Variants of a nanobody against a PaaI family thioesterase

Our target is a PaaI family thioesterase from Sphingomonadales.

Target sequence: MAWDLADPDRYNAFLGPLLVRVDDGVARVRMTPEHKHSNLGDNVHGGALLGFMDVALFAAARAFGSLGAGRAVTLDLSSQFIAGGKVGEPLEARIELLRETGRMLFLRGLIVQDSIGTVASFSGTLRKSSGAAG

Starting nanobody, numbered sequentially along the chain: QVQLVESGGGLVQPGGSLRLSCAASGFIDPWLADTWVRQAPGKGPEWIAVIYGDYPRPRTDSTKGRFTISRDNAKNTLYLQMTSLKPEDTALYYCAKAVFRGGEDRFLYRGPGTQVTVSS

Computed backbone of the complex, before any changes:
Amino acid sequence: MAWDLADPDRYNAFLGPLLVRVDDGVARVRMTPEHKHSNLGDNVHGGALLGFMDVALFAAARAFGSLGAGRAVTLDLSSQFIAGGKVGEPLEARIELLRETGRMLFLRGLIVQDSIGTVASFSGTLRKSSGAAG
Amino acid sequence: QVQLVESGGGLVQPGGSLRLSCAASGFIDPWLADTWVRQAPGKGPEWIAVIYGDYPRPRTDSTKGRFTISRDNAKNTLYLQMTSLKPEDTALYYCAKAVFRGGEDRFLYRGPGTQVTVSS
């Protein structure tokens, strides 16, 4: 099943293009935050970090091969904001797959920036789509 | 000036094997995903396999276990090893570099492709 959607008006397009790679079992997902992702203090907005965590979990799950062409929904996302993120410098989510069952993916990650170190920590659970595989 | 050039296609009998190559030149961001995609006449593109960094993954069930993606970084060359070929594998095969956007992989660069024809 092919994805029909390159809709620039949907939320996932708001984060811009994401770069994804897997090294040594860790998914590394990058975005570069822009002014539109900033808070009033010109750091990366906490909501943008949460949005990035959510999309990065999905991107990681696809990169691990856990979804194939299928879909997933986020069942939970828990996070700690550790430091302010810098606009204009890549944010990198480093995500590990802790466990995969027939229906569930359990993941954890950190968001880092080279100049800052750890910006946030998070964990999440994805539920894989049930029913027709397309 | 990124250029991708596929080679190794041709006519092969069912059950046969073929190895496709994709030579890359120019500066290529190492964060881009390496992919093989095929397109049969009158059909949309089918993503076959991808490498995220050093992590190859199949993207479709129809070729799983028969086709293997690999890369030789020293030669800047991407490969698709195809075995147990079937007539339904007949298609134009091309390599591409992709980003993840809007919930799916999107091509930034692709080659012109190499034809694979599986026929008796």

Every structure and binding effect here is inferred by computation, and none is measured.

We begin with G53->Y, in the binder's CDR2. In this mutant, predicted recognition of the target is poorer than in the starting design. A large ring replaces flexible glycine, but neither design has a reliable pose, so contacts cannot tell us why. The start remains the current lead.

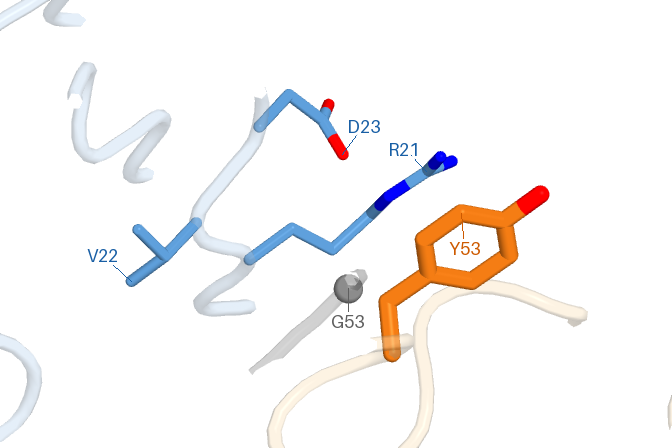
G53->Y near target R21, V22 and D23, with the old residue gray, the new one orange and target residues blue. The close-ups each come from a single predicted structure, whose polar contacts are dashed; the text follows the consensus of the predictions, so the two can differ.

Compared with the current lead, the binder carrying G53->L shows a predicted loss of affinity. Its placement is again uncertain. An aliphatic side chain loses as the aromatic one does, hinting that this position needs glycine's small size or backbone freedom.

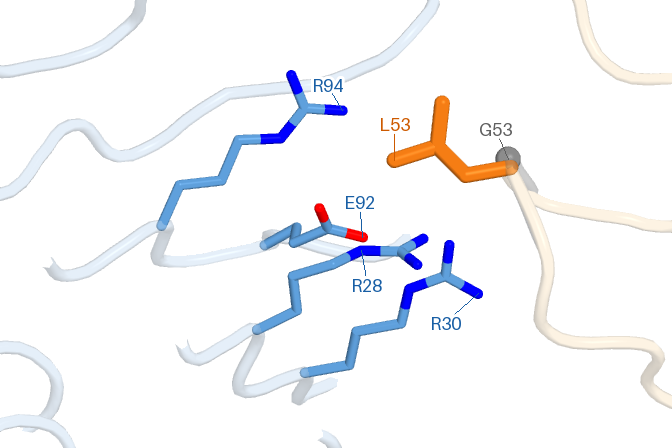
G53->L near target R28, R30, E92 and R94, with the old binder laid onto the new pose.

Now take R101->Y, in CDR3. This mutant is predicted to bind far more tightly than the current lead. A well-defined pose appears, with Y101 against target W3, L5, A13, G16 and P17. That patch is largely nonpolar, and presumably suits a flat ring better than a charged arginine. We carry Y101 forward.

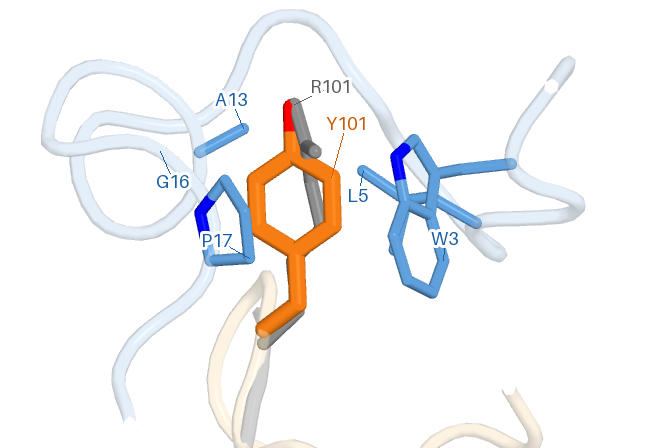
R101->Y with target W3, L5, A13, G16 and P17.

For Y55->R, in CDR2, the computed result is a gain in binding over the current lead. Tyrosine lies against target V22 and F64; arginine keeps the V22 contact and hydrogen-bonds to the F64 backbone. Its long stem and polar tip seem to serve both roles, while binder D54 gains contacts with target D23 and D24. We keep R55.

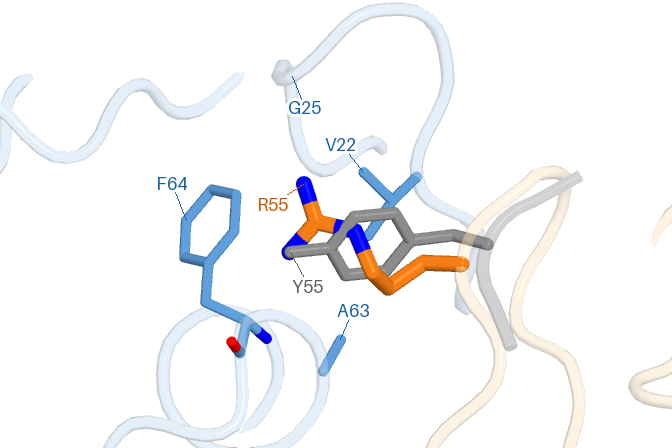
Y55->R with target V22, G25, A63 and F64.

Together, G53->I in CDR2 and V99->Q and G102->A in CDR3 are expected to leave the binder holding the target far less tightly. In the current lead, V99 rests on target W3, P17 and L19, and both glycines just graze the surface. The mutant cannot be placed reliably. Crowding or lost nonpolar packing could be responsible, but we cannot separate the three, and we keep none.

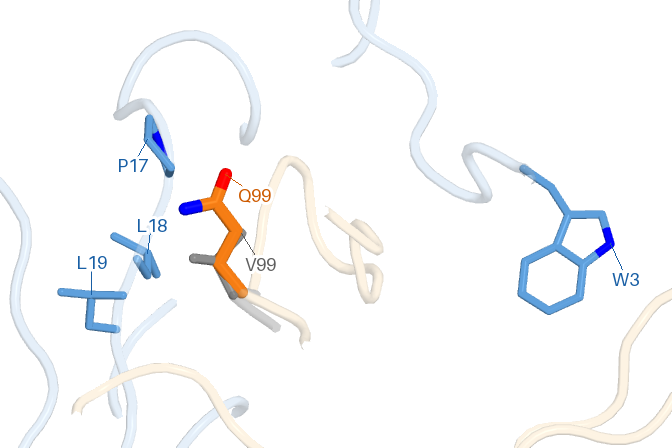
V99->Q with target W3, P17, L18 and L19.

Should we adopt R57->I in CDR2 with D105->P and L108->N in CDR3, the prediction is that the target will be held more tightly. I57 keeps arginine's contacts with target A63 and G65, though not F64. P105 trades a salt bridge to target R62 for packing on L5, and N108 gives up leucine's contacts with target M1 and W3. Meanwhile, binder framework residues V37 and Y94 meet that tryptophan, and binder R59 hydrogen-bonds to the target's G68 backbone. All three mutations enter the current lead.

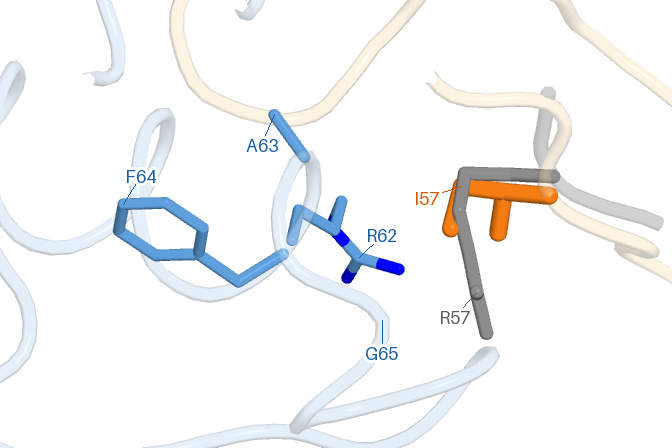
R57->I with target R62, A63, F64 and G65.

P105->D reverses just one of those mutations, and modelled recognition is poorer than in the current lead. The salt bridge to target R62 returns, but the L5 contact goes, and binder V37 and Y94 leave target W3. Proline may shape the loop so that the framework can reach the target, which appears to be worth more than the charge pair. P105 stays.

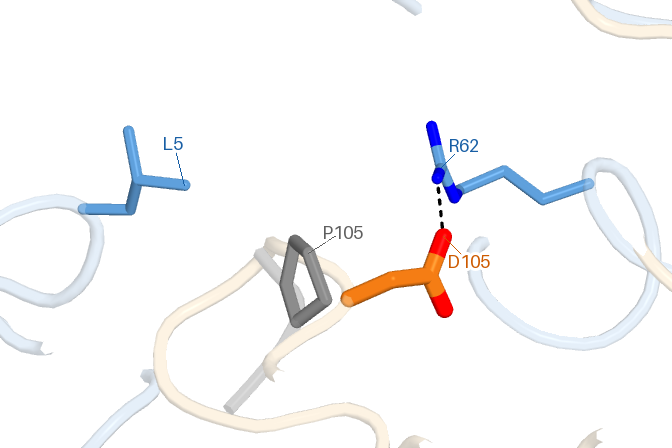
P105->D with target L5 and R62.

Against the current lead, a binder combining P105->D, F107->I and N108->L shows about the same predicted affinity. D105 again pairs with target R62, I107 loses the ring's contact with target W3, and L108 settles onto target M1 and W3. Since P105->D alone loses ground, the other two together seem to compensate, perhaps through leucine's packing. The current lead is unchanged.

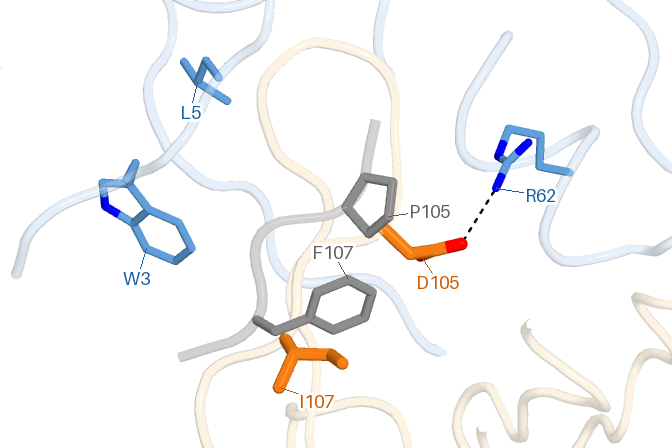
P105->D and F107->I with target W3, L5 and R62.

The next mutant combines D29->M in CDR1 with I57->Y and R59->V in CDR2, and its complex is predicted to be far weaker than the current lead's. Position 29 only brushes target L19 either way. Y57 loses the packing on target A63 and G65, and V59 loses the hydrogen bond to target G68. Removing a positive charge near target R62 apparently cannot make up for this, although no single mutation can be blamed. We set all three aside.

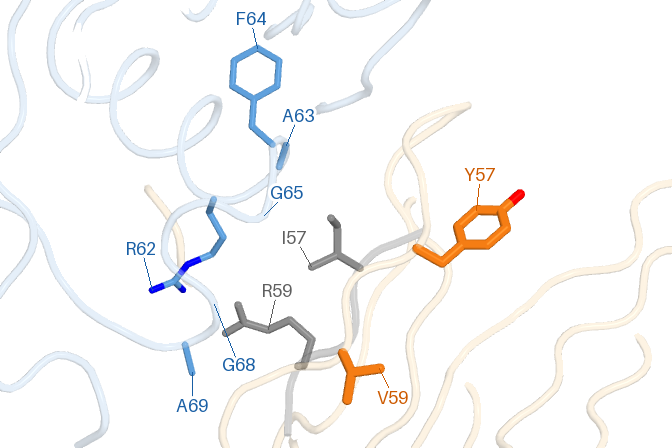
I57->Y and R59->V with target R62, A63, F64, G65, G68 and A69.

When we examine R106->L, in CDR3, the result is a predicted gain in binding over the current lead. Arginine only skims target D4, and leucine only skims W3, D4 and L5, so direct contact explains little. Elsewhere, binder P45 and W47 gain contact with target M1, and P45 with A2, while binder Y101 leaves target A6 and P105 leaves L5. The benefit may come from reseating the target's N-terminus against the framework. L106 joins the current lead.

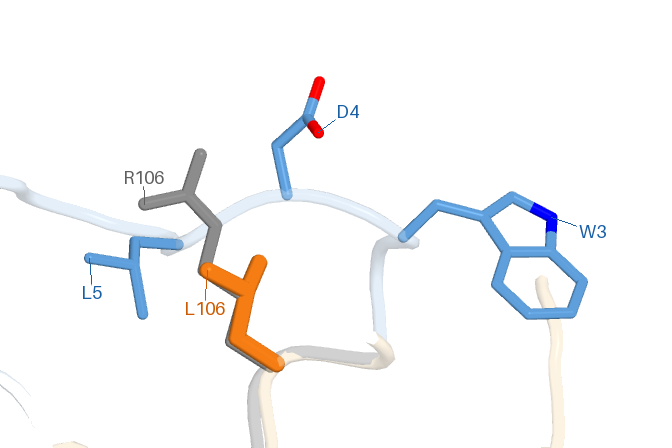
R106->L with target W3, D4 and L5.

V99->Y, also in CDR3, is expected to leave the binder attached less tightly. Both side chains touch target P17, so the larger ring finds no new partner. Binder Y101 gains contacts, but P45 and W47 lose those just made with target M1 and A2, suggesting that the bulk shifts the fit. We retain valine.

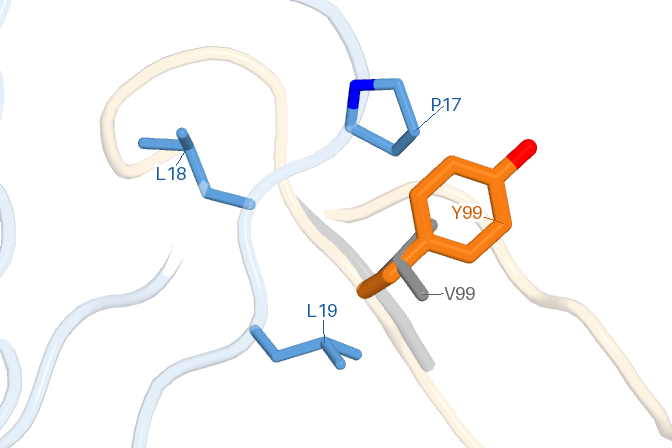
V99->Y with target P17, L18 and L19.

If we adopt G103->K in the same loop, the target is predicted to be held more weakly. Glycine hardly meets target R62, whereas lysine makes a backbone hydrogen bond to it and lies against target F58. However, its positive charge sits near target R71. That repulsion, or the loss of flexibility, may outweigh the added contacts, and glycine stays.

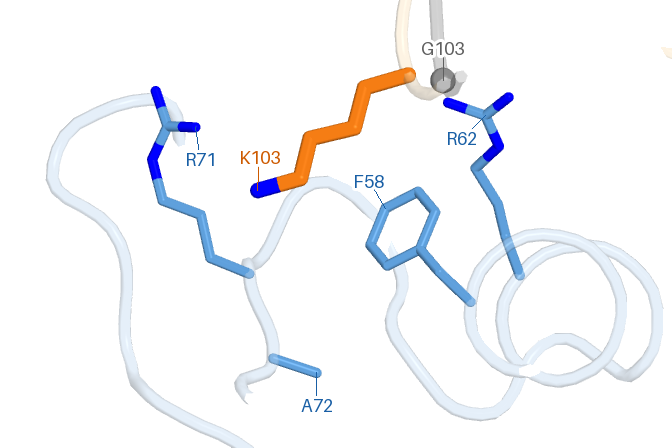
G103->K with target F58, R62, R71 and A72.

Back in CDR2, the I57->D mutant has poorer computed recognition than the current lead. Isoleucine fits against target A63 and G65, while aspartate makes only glancing contact with R62 and G65. A short, charged side chain seems a poor substitute for that nonpolar fit, even with an arginine nearby. We keep I57.

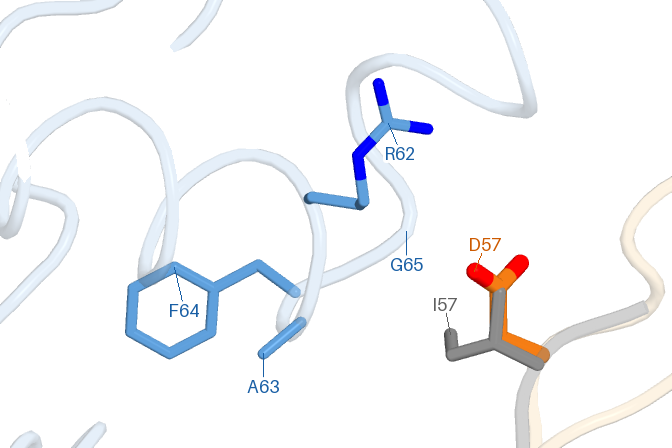
I57->D with target R62, A63, F64 and G65.

Relative to the current lead, the binder carrying P30->E in CDR1 shows essentially no change in predicted affinity. Both residues hydrogen-bond to target R21 through their own backbone, which may be why the side chain matters little. Proline remains.

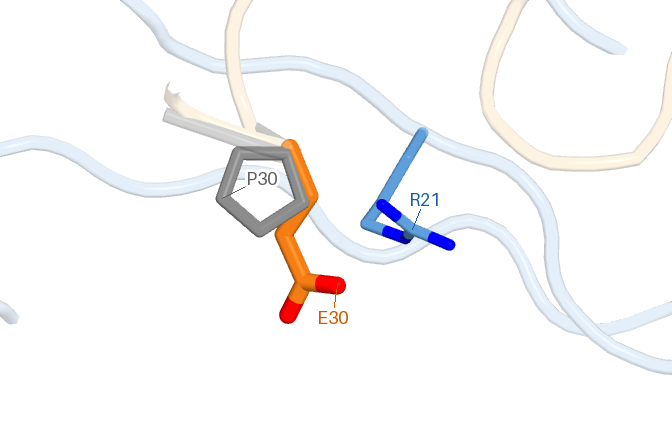
P30->E with target R21.

With D54->V, in CDR2, the modelled complex holds together far less tightly than the current lead's. Aspartate pairs backbone to backbone with target V22, rests against D23 and hydrogen-bonds to the D24 backbone. Valine keeps only a light touch on V22, and binder W31 also loses target E92. The hydrogen bonds appear to outweigh the cost of placing an acid beside other acids, so D54 stays.

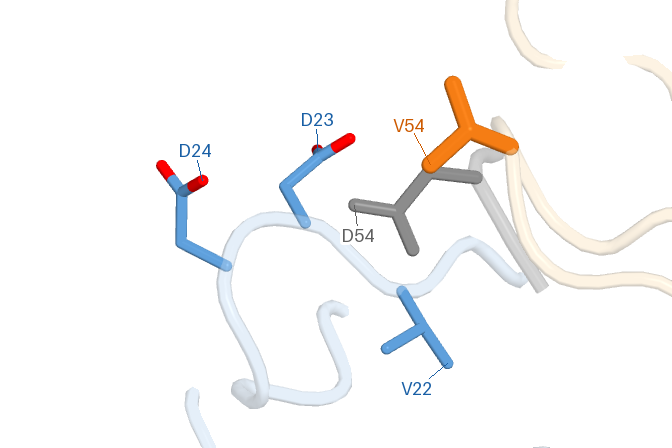
D54->V with target V22, D23 and D24.

For W31->Q in CDR1 with Y52->A and D54->M in CDR2, the predicted result is a large loss of binding relative to the current lead. Before the change, W31 spreads across target L19, R21, R28, R30 and E92. Y52 covers target V20, R21 and A63 and, like D54, pairs with the V22 backbone. Afterwards, no dependable pose remains. Losing both rings and the aspartate plausibly dismantles this side of the interface, though their separate shares are unknown.

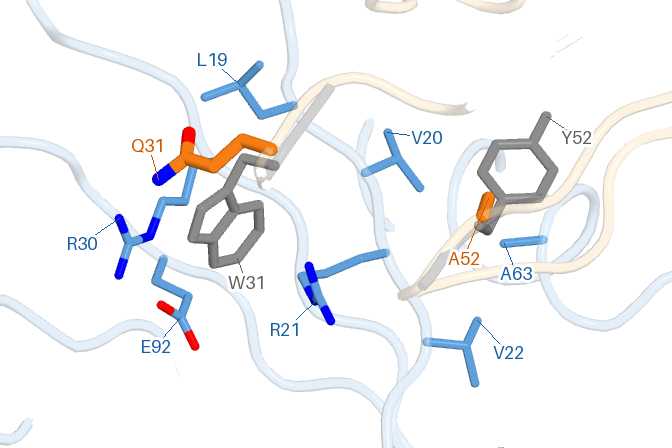
W31->Q and Y52->A, with the mutant laid onto the earlier design's pose, near target L19, V20, R21, V22, R30, A63 and E92.

The best design overall therefore carries Y55->R, R57->I, R101->Y, D105->P, R106->L and L108->N. It is predicted to bind far better than the start, with a confidently modelled interface.

Final sequence: QVQLVESGGGLVQPGGSLRLSCAASGFIDPWLADTWVRQAPGKGPEWIAVIYGDRPIPRTDSTKGRFTISRDNAKNTLYLQMTSLKPEDTALYYCAKAVFYGGEPLFNYRGPGTQVTVSS

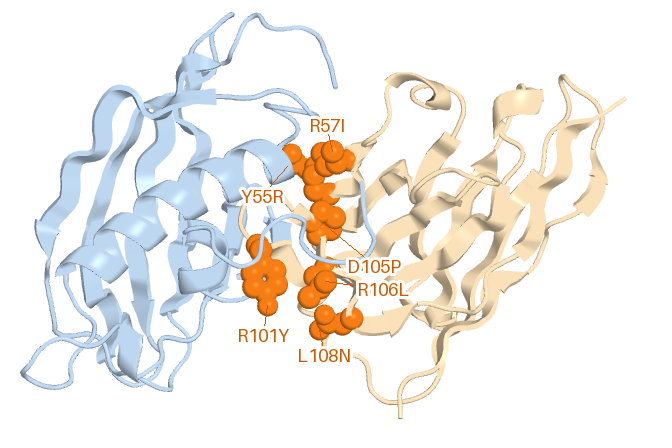
The whole final complex, with the target pale blue, the binder pale orange and side chains that differ from the start as orange spheres.

So what does this target want from a binder? The predictions favor tyrosine at binder position 101, on the nonpolar patch around target L5, A13 and P17. They favor hydrogen bonds along the target's L18 to D24 backbone, supplied by binder F100, Y52 and D54, with the broad W31 ring alongside. Near target A63 to G65, they prefer arginine at 55 as a hydrogen-bond donor and nonpolar isoleucine at 57, with binder R59 reaching target G68. Proline at 105 and leucine at 106 seem to help the framework gather around target M1 to W3.

The predictions argue against bulk at binder position 53, tyrosine at 99, lysine at 103, aspartate at 57 and a nonpolar replacement for D54. Here, an extra contact or salt bridge does not by itself mean tighter predicted binding; the fit of the whole interface seems to count for more.